Side-chain changes in a minibinder against a DUF1569 domain-containing protein

The target is a DUF1569 domain-containing protein, modelled with this sequence: MADDRRRNLFDPDAVAEVQRRLQTLRPDSPRQWGTMTPSQMVVHCARAVEQALGERRPPRAMIGRVLGWAIKPLALGNDAPMRRNSPTMPELVVNEEPDLAAERARLSALIDRFVAAGPAGCTTHPHGFFGRLTPREWAVLMYKHLDHHLRQFGV

The starting minibinder has this sequence: MTAAEKEFGMTYKEYLKYILSQITDPERRAFEIRASLVMFDLAVDRAESEEEREDMKEGLEYIEKKAEELQ

Co-folded model of the target and the binder:
Amino acid sequence: MADDRRRNLFDPDAVAEVQRRLQTLRPDSPRQWGTMTPSQMVVHCARAVEQALGERRPPRAMIGRVLGWAIKPLALGNDAPMRRNSPTMPELVVNEEPDLAAERARLSALIDRFVAAGPAGCTTHPHGFFGRLTPREWAVLMYKHLDHHLRQFGV
Amino acid sequence: MTAAEKEFGMTYKEYLKYILSQITDPERRAFEIRASLVMFDLAVDRAESEEEREDMKEGLEYIEKKAEELQ
């Protein structure tokens, strides 16, 4: 039996944690790094979950085609926090100022949809940086990405 | 043989020059420069040979200069 203890969104305890943290986010939550507002962060995270479900398909970052093999284990191989201020794929950048309450509810529902769809619901489209991911790798990435941006606002 | 040589028949620096020449949208070009900088910085320690590590370092040096031009 493989002993893979990485937190991931197929783990109900990890989902409950993320959902609780999301509910504590406020419009005035203090930003720890970067330039996004809380509502922009929520939409950005929703776009990432849509990507995992195959509903949003950013093209490959061209450098990922030659270096994705080297960086995937660093990014996904453990529970270490993601690097701050990493570049965001342009298709995931949020330029508007959305309504936080509405977008929080939408993200929460998207997370529930990802969980309900399970491994079979994960996209087969390659991730822009890492290339093809297994469903477990998608679940790990979704947790790490959500955790990263929640930490960005102290929650 | 480096991954860039295997995949495209290029050094990493040649590949970077090629991909940047193919991008006309300034926002997309800036993203590729910044992404390349981060990826090379992380990847050098994961090189599987001295040949690959030295090639990556040349790519990193090139992209650092391109990133400085973005200001």
């Amino acid at each position: 039996m493989a002993d893979d203890r990485r937190r991931n969104l197929f783990d109900p305890d990890a989902v409950a944690e993320v959902q609780r943290r999301l509910q504590t986010l406020r419009p005035d939550s203090p930003r720890q790094w970067g330039t996004m507002t809380p509502s922009q962060m929520v939409v950005h995270c929703a776009r990432a979950v849509e990507q995992a479900l195959g509903e949003r398909r950013p093209p490959r970052a061209m450098i990922g085609r030659v270096l994705g093999w080297a960086i995937k284990p660093l990014a996904l191989g453990n529970d270490a926090p993601m690097r701050r201020n990493s570049p965001t794929m342009p298709e995931l950048v949020v330029n508007e100022e959305p309504d936080l309450a509405a977008e929080r509810a939408r993200l929460s529902a998207l997370i529930d949809r990802f969980v309900a769809a399970g491994p079979a619901g994960c996209t087969t489209h390659p991730h822009g940086f890492f290339g093809r991911l297994t469903p477990r790798e998608w679940a790990v990435l979704m947790y790490k990405h959500l955790d990263h941006h929640l930490r960005q606002f102290g929650v | 043989m480096t991954a860039a040589e295997k995949e495209f028949g290029m050094t990493y620096k040649e590949y970077l020059k090629y991909i940047l020449s193919q991008i006309t949208d300034p926002e997309r070009r800036a993203f590729e420069i910044r992404a390349s900088l981060v990826m090379f910085d992380l990847a050098v320690d994961r090189a599987e040979s001295e040949e690959e590590r030295e090639d990556m370092k040349e790519g990193l040096e090139y992209i650092e200069k391109k990133a400085e031009e973005l200001q």

All structures and outcomes described here are computed predictions, and none has been tested experimentally.

The first candidate carries E52R, in the binder's fourth helix, where Glu52 lies against the target's Trp69. The change is predicted to be deleterious, and the starting design is retained. With arginine, the binder cannot be placed reliably on the target. Reversing the charge may disturb the surroundings of Trp69, but there are no dependable contacts to confirm this.

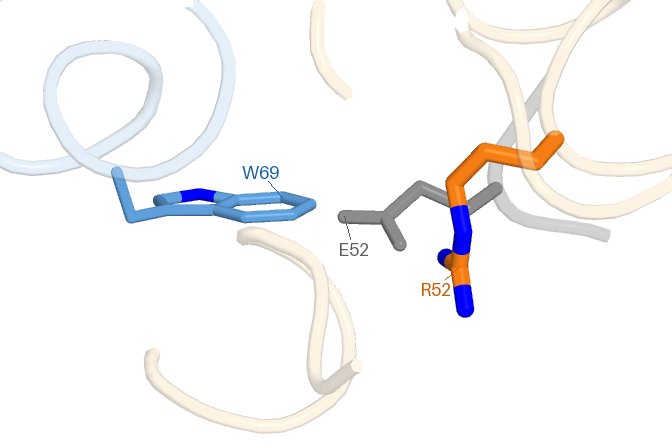
E52R beside the target's Trp69, with the old side chain in gray, the new one in orange and the target in blue. The close-ups each come from a single predicted structure, whose polar contacts are dashed; the discussion ignores those that don't recur across predictions.

F31A removes a ring from the binder's third helix, where Phe31 touches the target's Ala61, Phe129 and the stretch from Pro87 to Pro90. By the score, this candidate is inferior to the starting design, and it is set aside. No well-defined complex emerges, probably because a methyl group cannot fill the largely nonpolar site that the ring occupies.

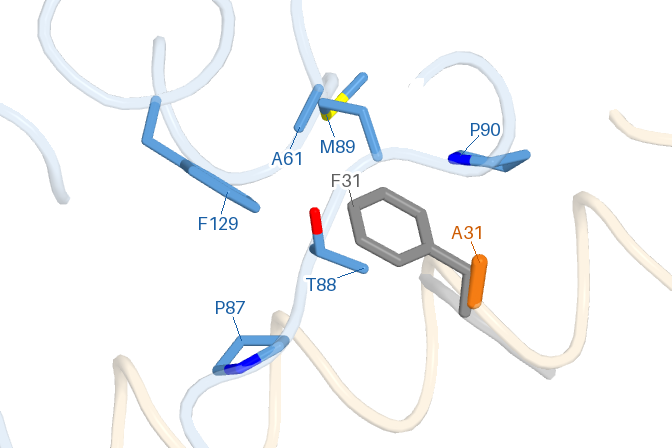
F31A with the target's Ala61, Pro87, Thr88, Met89, Pro90 and Phe129.

In the second helix, I19E puts an acid in place of an isoleucine that rests on the target's Met62. The change is predicted to be strongly beneficial, and the candidate becomes the best design so far. Glu19 still touches Met62 and adds a salt bridge to the target's Arg65. Elsewhere, the binder's Leu20 meets Met62 and its Ala35 meets Pro87, while its Tyr15 leaves Ile63. Glutamate likely suits this position because its methylene groups preserve the packing while its carboxylate pairs with a nearby positive charge.

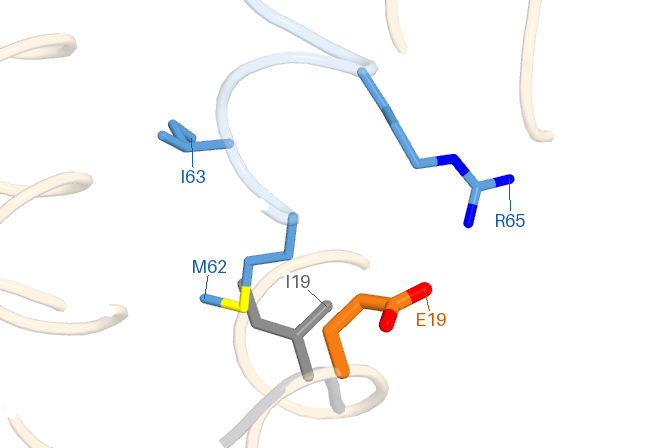
I19E with the target's Met62, Ile63 and Arg65.

Y15F deletes the hydroxyl of the binder's Tyr15, a second-helix residue that contacts the target's Met62 and Val66 and hydrogen-bonds to the Met62 backbone. The candidate is superior by the score, so Phe15 is carried forward with Glu19. The ring stays against Met62 and Val66 and now also meets Arg65, although the binder's Phe31 loses touch with Pro87. The hydrogen bond appears dispensable, and a wholly nonpolar ring may settle more comfortably along this target helix.

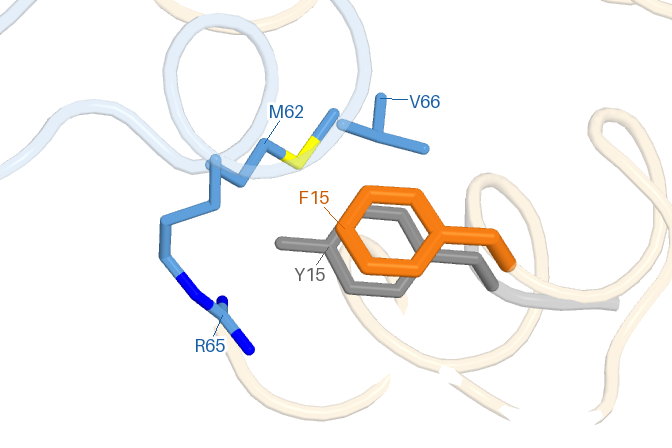
Y15F with the target's Met62, Arg65 and Val66.

E19I restores the binder's original isoleucine, replacing the glutamate that touches the target's Met62 and pairs with Arg65. This candidate is far inferior to the best design so far by the score, and Glu19 stays. The reverted binder has no reliable placement, which supports the inference that the salt bridge helps to position it, whether residue 15 is tyrosine or phenylalanine.

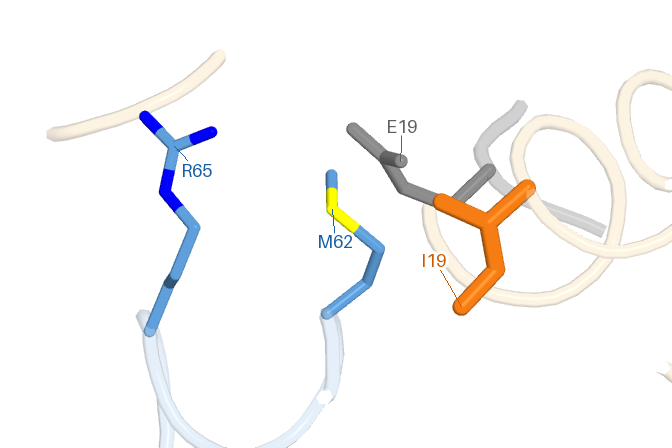
E19I with the target's Met62 and Arg65.

The next candidate combines F15Q with two third-helix changes, E32Q and M39Y. Beforehand, Phe15 lies on the target's Met62, Arg65 and Val66; Glu32 touches Ala61 and Met62 and hydrogen-bonds to the Met62 backbone; and Met39 sits among Ile63, Leu67, Ile71 and Phe129. Together the changes are predicted to be strongly deleterious, and none is kept.

Gln15 now touches only the target's Ile63, and Gln32 retains Ala61 without the backbone bond. Tyr39 keeps the methionine's partners, adds Gly64 and Gly68, and hydrogen-bonds to the Phe129 backbone. The contacts of the binder's first helix also rearrange, with Glu7 pairing with the target's Arg65. The losses around Met62 may outweigh what tyrosine adds, but no single change can be blamed.

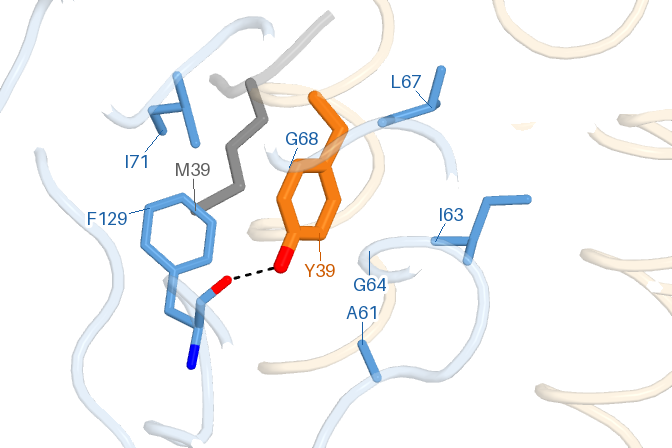
M39Y with target residues including Ile63, Gly64, Leu67, Gly68, Ile71 and Phe129.

E32Y alone exchanges the binder's Glu32, with its hold on the target's Ala61 and Met62, for an aromatic residue. The score places this candidate far below the best design so far, which stands. Tyr32 only grazes Ile63, and the backbone hydrogen bond is gone. The binder's Glu19 also loses Met62 and Arg65, and its Phe15 loses Arg65, which pairs with the binder's Glu7 instead. A bulky ring probably cannot substitute for a carboxylate at the target's backbone, and the disturbance seems to spread to the neighbouring helix.

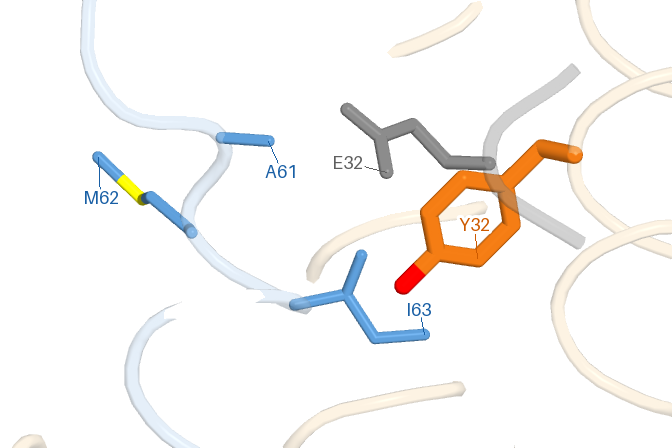
E32Y with the target's Ala61, Met62 and Ile63.

One turn along the third helix, S36I enlarges a serine that sits against the target's Ile63. The predicted effect is strongly deleterious, and serine is retained. The resulting complex is too uncertain for its contacts to be read. Although Ile63 is a hydrophobic partner, the gap beside it may be too narrow for a larger, branched side chain.

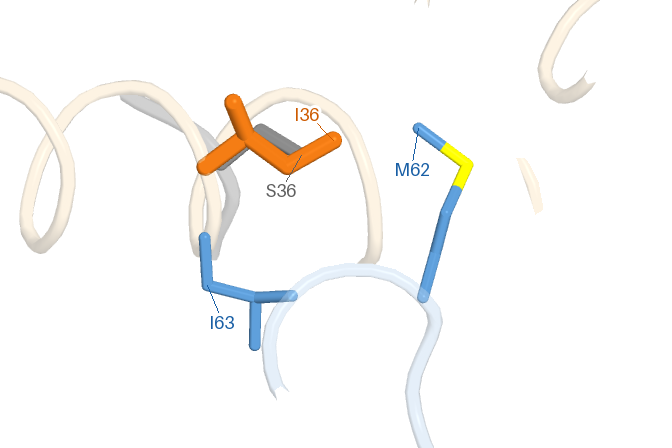
S36I with the target's Met62 and Ile63.

A43V adds bulk near the end of the same helix, where Ala43 touches the target's Leu67. This change is predicted to be beneficial and joins Glu19 and Phe15 in the best design so far. Val43 keeps Leu67 and reaches Ala70 and Ile71, while the binder's Met39 gains contact with Pro87. There seems to be spare room here, allowing valine to cover more of the nonpolar face of the target helix.

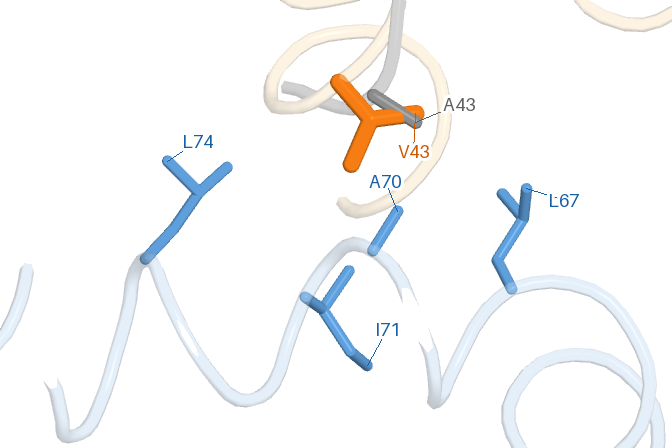
A43V with the target's Leu67, Ala70, Ile71 and Leu74.

In the first helix, F8Y adds a hydroxyl to a ring that lies against the target's Arg65 and Val66. The change is predicted to be neutral and is not adopted. Tyr8 has the same partners as Phe8, suggesting that the ring provides the contact and the hydroxyl is merely tolerated.

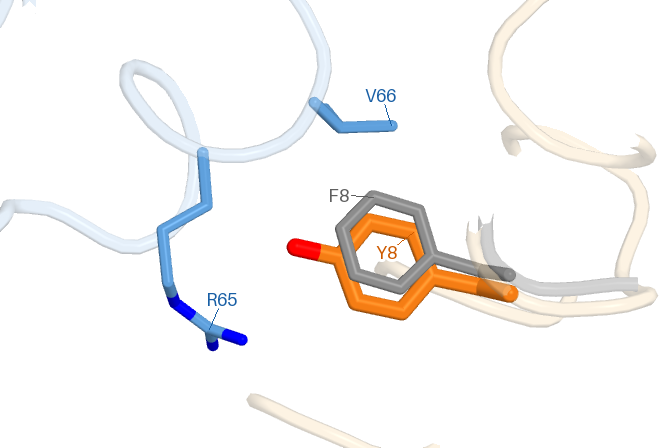
F8Y with the target's Arg65 and Val66.

L42A shortens the third helix's Leu42, which touches the target's Ile71 in the starting design but Arg83 in the best design so far. By the score the candidate is about level, so leucine remains. Ala42 only brushes Leu74 and Arg83, which implies that the longer side chain contributes little at this position.

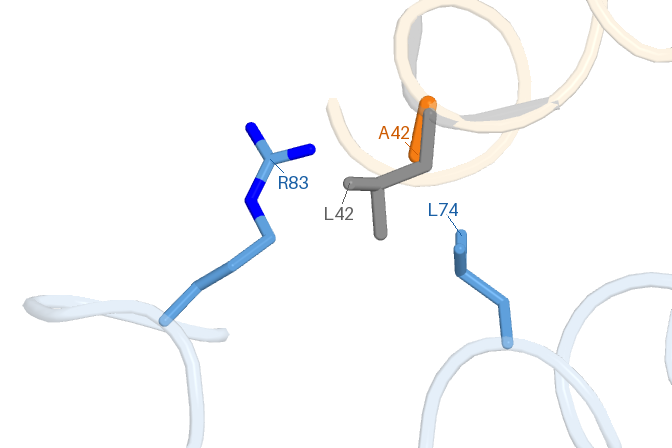
L42A with the target's Leu74 and Arg83.

A35W places tryptophan in the middle of the third helix, where Ala35 meets the target's Pro87 and Phe129. It is predicted to be strongly deleterious and is dropped. Trp35 keeps both partners and adds Ile63 and Ser86. Around it, the binder's Phe31 trades Ala61 for Pro87, its Met39 loses Pro87 and its Val38 gains Arg83. The large indole probably wedges into a site that already fits closely, making its contacts at the expense of the surrounding packing.

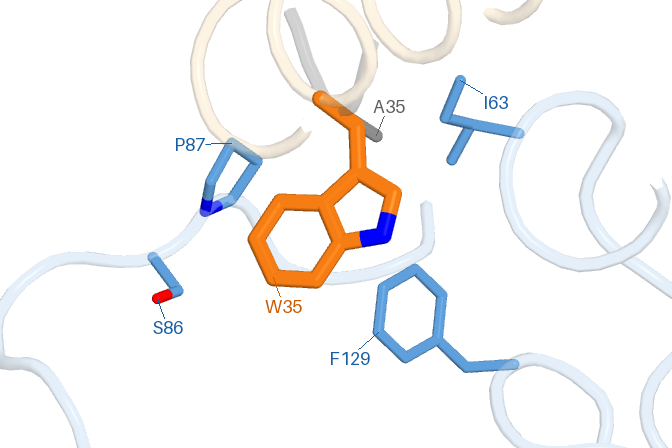
A35W with the target's Ile63, Ser86, Pro87 and Phe129.

Another candidate brings together F8Y, F31A and L42A. In the best design so far, Phe8 contacts the target's Arg65 and Val66, Phe31 contacts Ala61, Thr88, Met89, Pro90 and Phe129, and Leu42 contacts Arg83. The combination is inferior by the score and is not carried forward. Tyr8 keeps its partners and Ala42 skims Leu74 and Arg83, but Ala31 retains only Pro90. Loss of the Phe31 ring is the likeliest cause, since F31A alone is also deleterious and the other two changes are individually neutral.

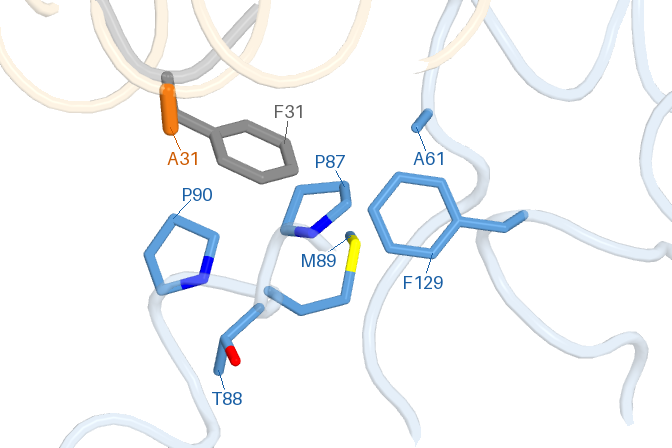
F31A with the target's Ala61, Pro87 to Pro90, and Phe129.

R28D reverses a charge near the start of the third helix, where Arg28 leans on the target's Pro90 and forms a salt bridge with Glu91. The prediction is strongly deleterious, leaving Arg28 in place. No trustworthy arrangement of the two chains is found. Aspartate is much shorter and would face an acid, so it plausibly replaces an attraction with a repulsion.

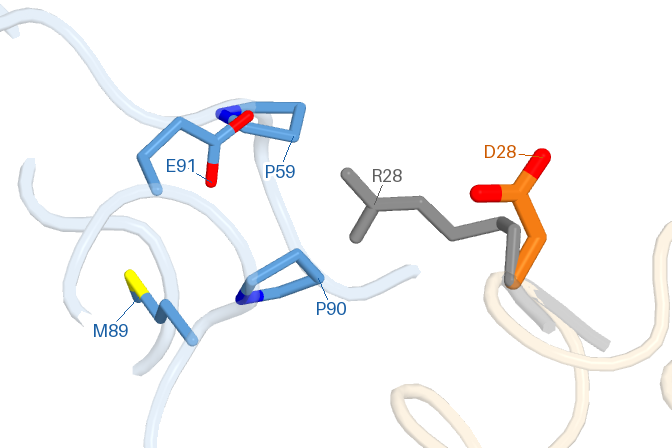
R28D with the target's Pro59, Met89, Pro90 and Glu91.

V38F, L42A and V44I are then made together. On the third helix, Val38 touches the target's Pro87 and Leu42 touches Arg83, whereas Val44, in the following loop, has no consistent target partner. The candidate is superior by the score and, with all three changes, becomes the best design so far.

Phe38 extends along the target loop, meeting Arg83, Asn85, Ser86 and Pro87. Ala42 touches Arg83, and Ile44 still makes no regular contact. The binder's Tyr12 gains a hydrogen bond to Trp69, and its Phe31 regains Pro87 as its Met39 loses it. Broader coverage of the loop by Phe38 is a plausible explanation, perhaps helped by the smaller residue one turn away, but neither V38F nor V44I is tested alone.

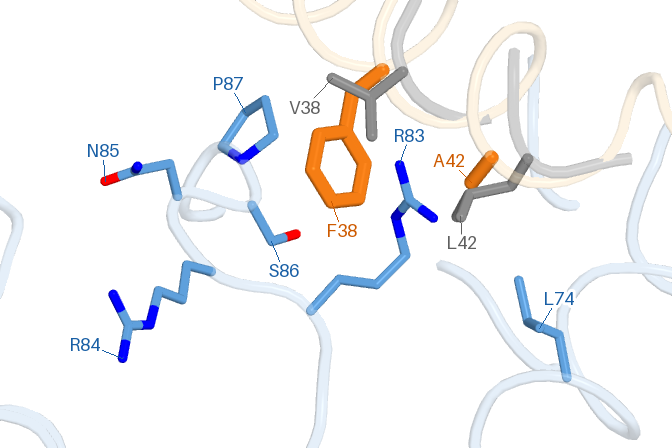
V38F and L42A with the target's Leu74 and Arg83 to Pro87.

E32Q, F38I and F40Y alter three positions on the binder's third helix. Glu32 contacts the target's Ala61 and Met62 and bonds to the latter's backbone, Phe38 covers Arg83 and Asn85 to Pro87, and Phe40 rests on Ile63 and Leu67. The set is predicted to be strongly deleterious and is discarded. Because the binder's position becomes uncertain, contacts cannot identify the cause. A weaker hydrogen-bond acceptor at 32, less loop coverage at 38 and a hydroxyl among nonpolar groups at 40 could each contribute.

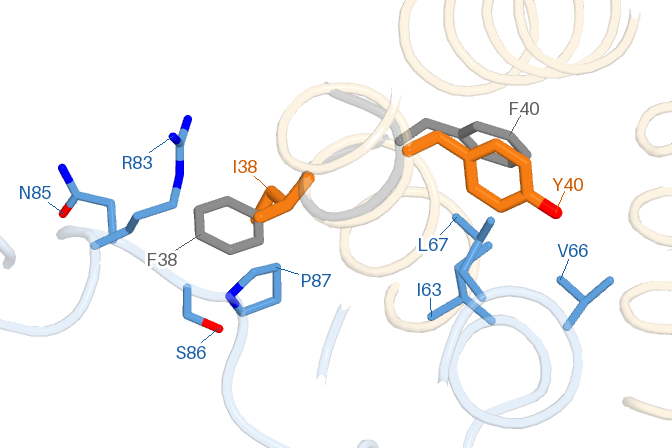
F38I and F40Y, laid onto the earlier design's pose, with target residues including Ile63, Leu67, Arg83 and Pro87.

R46V replaces an arginine in the loop after the third helix, where it touches the target's Leu74. The predicted effect is neutral, and arginine is kept. Val46 makes only glancing contact with Ala70, so the interaction with Leu74 probably matters little.

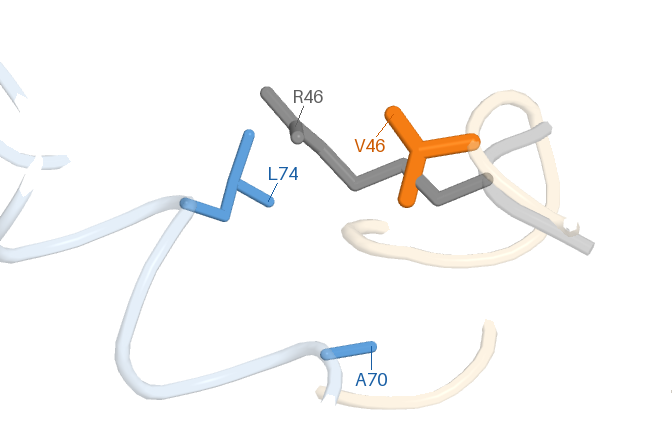
R46V with the target's Ala70 and Leu74.

The best design overall carries Y15F, I19E, V38F, L42A, A43V and V44I. It is far superior to the starting design by the score, and its interface is predicted with confidence.

Its sequence is: MTAAEKEFGMTYKEFLKYELSQITDPERRAFEIRASLFMFDAVIDRAESEEEREDMKEGLEYIEKKAEELQ

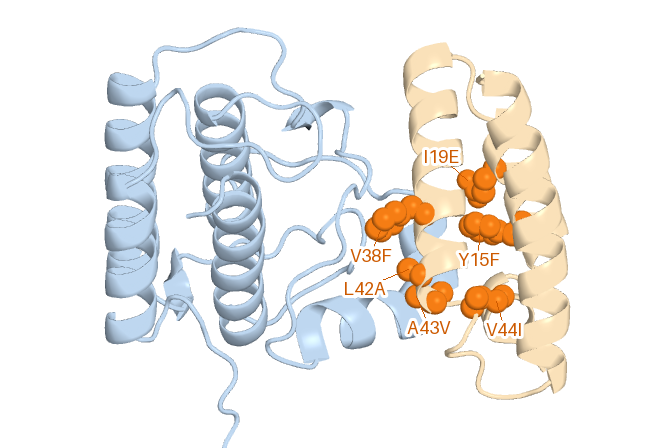
The whole final complex, with the target in pale blue, the binder in pale orange and the side chains that differ from the start as orange spheres.

Against this target, the predictions favor a binder that covers the nonpolar surface from Met62 to Ile71, together with Phe129 and the loop around Pro87. On the binder, this means phenylalanine at 31 and 15, valine in preference to alanine at 43, and possibly phenylalanine at 38, which is favored only as part of a combination. Met39 and Phe40 complete the modelled hydrophobic face, although neither is varied alone. Around that face, the predictions favor three charged binder residues: Glu19 opposite the target's Arg65, Arg28 opposite Glu91, and Glu32 at the Met62 backbone.

The predictions disfavor replacing those charged residues, removing the ring at 31, putting arginine at 52, or introducing bulk at 35 and 36, where small side chains appear to fit best. Binder positions 8, 42 and 46 tolerate the changes tried and seem to offer the most freedom.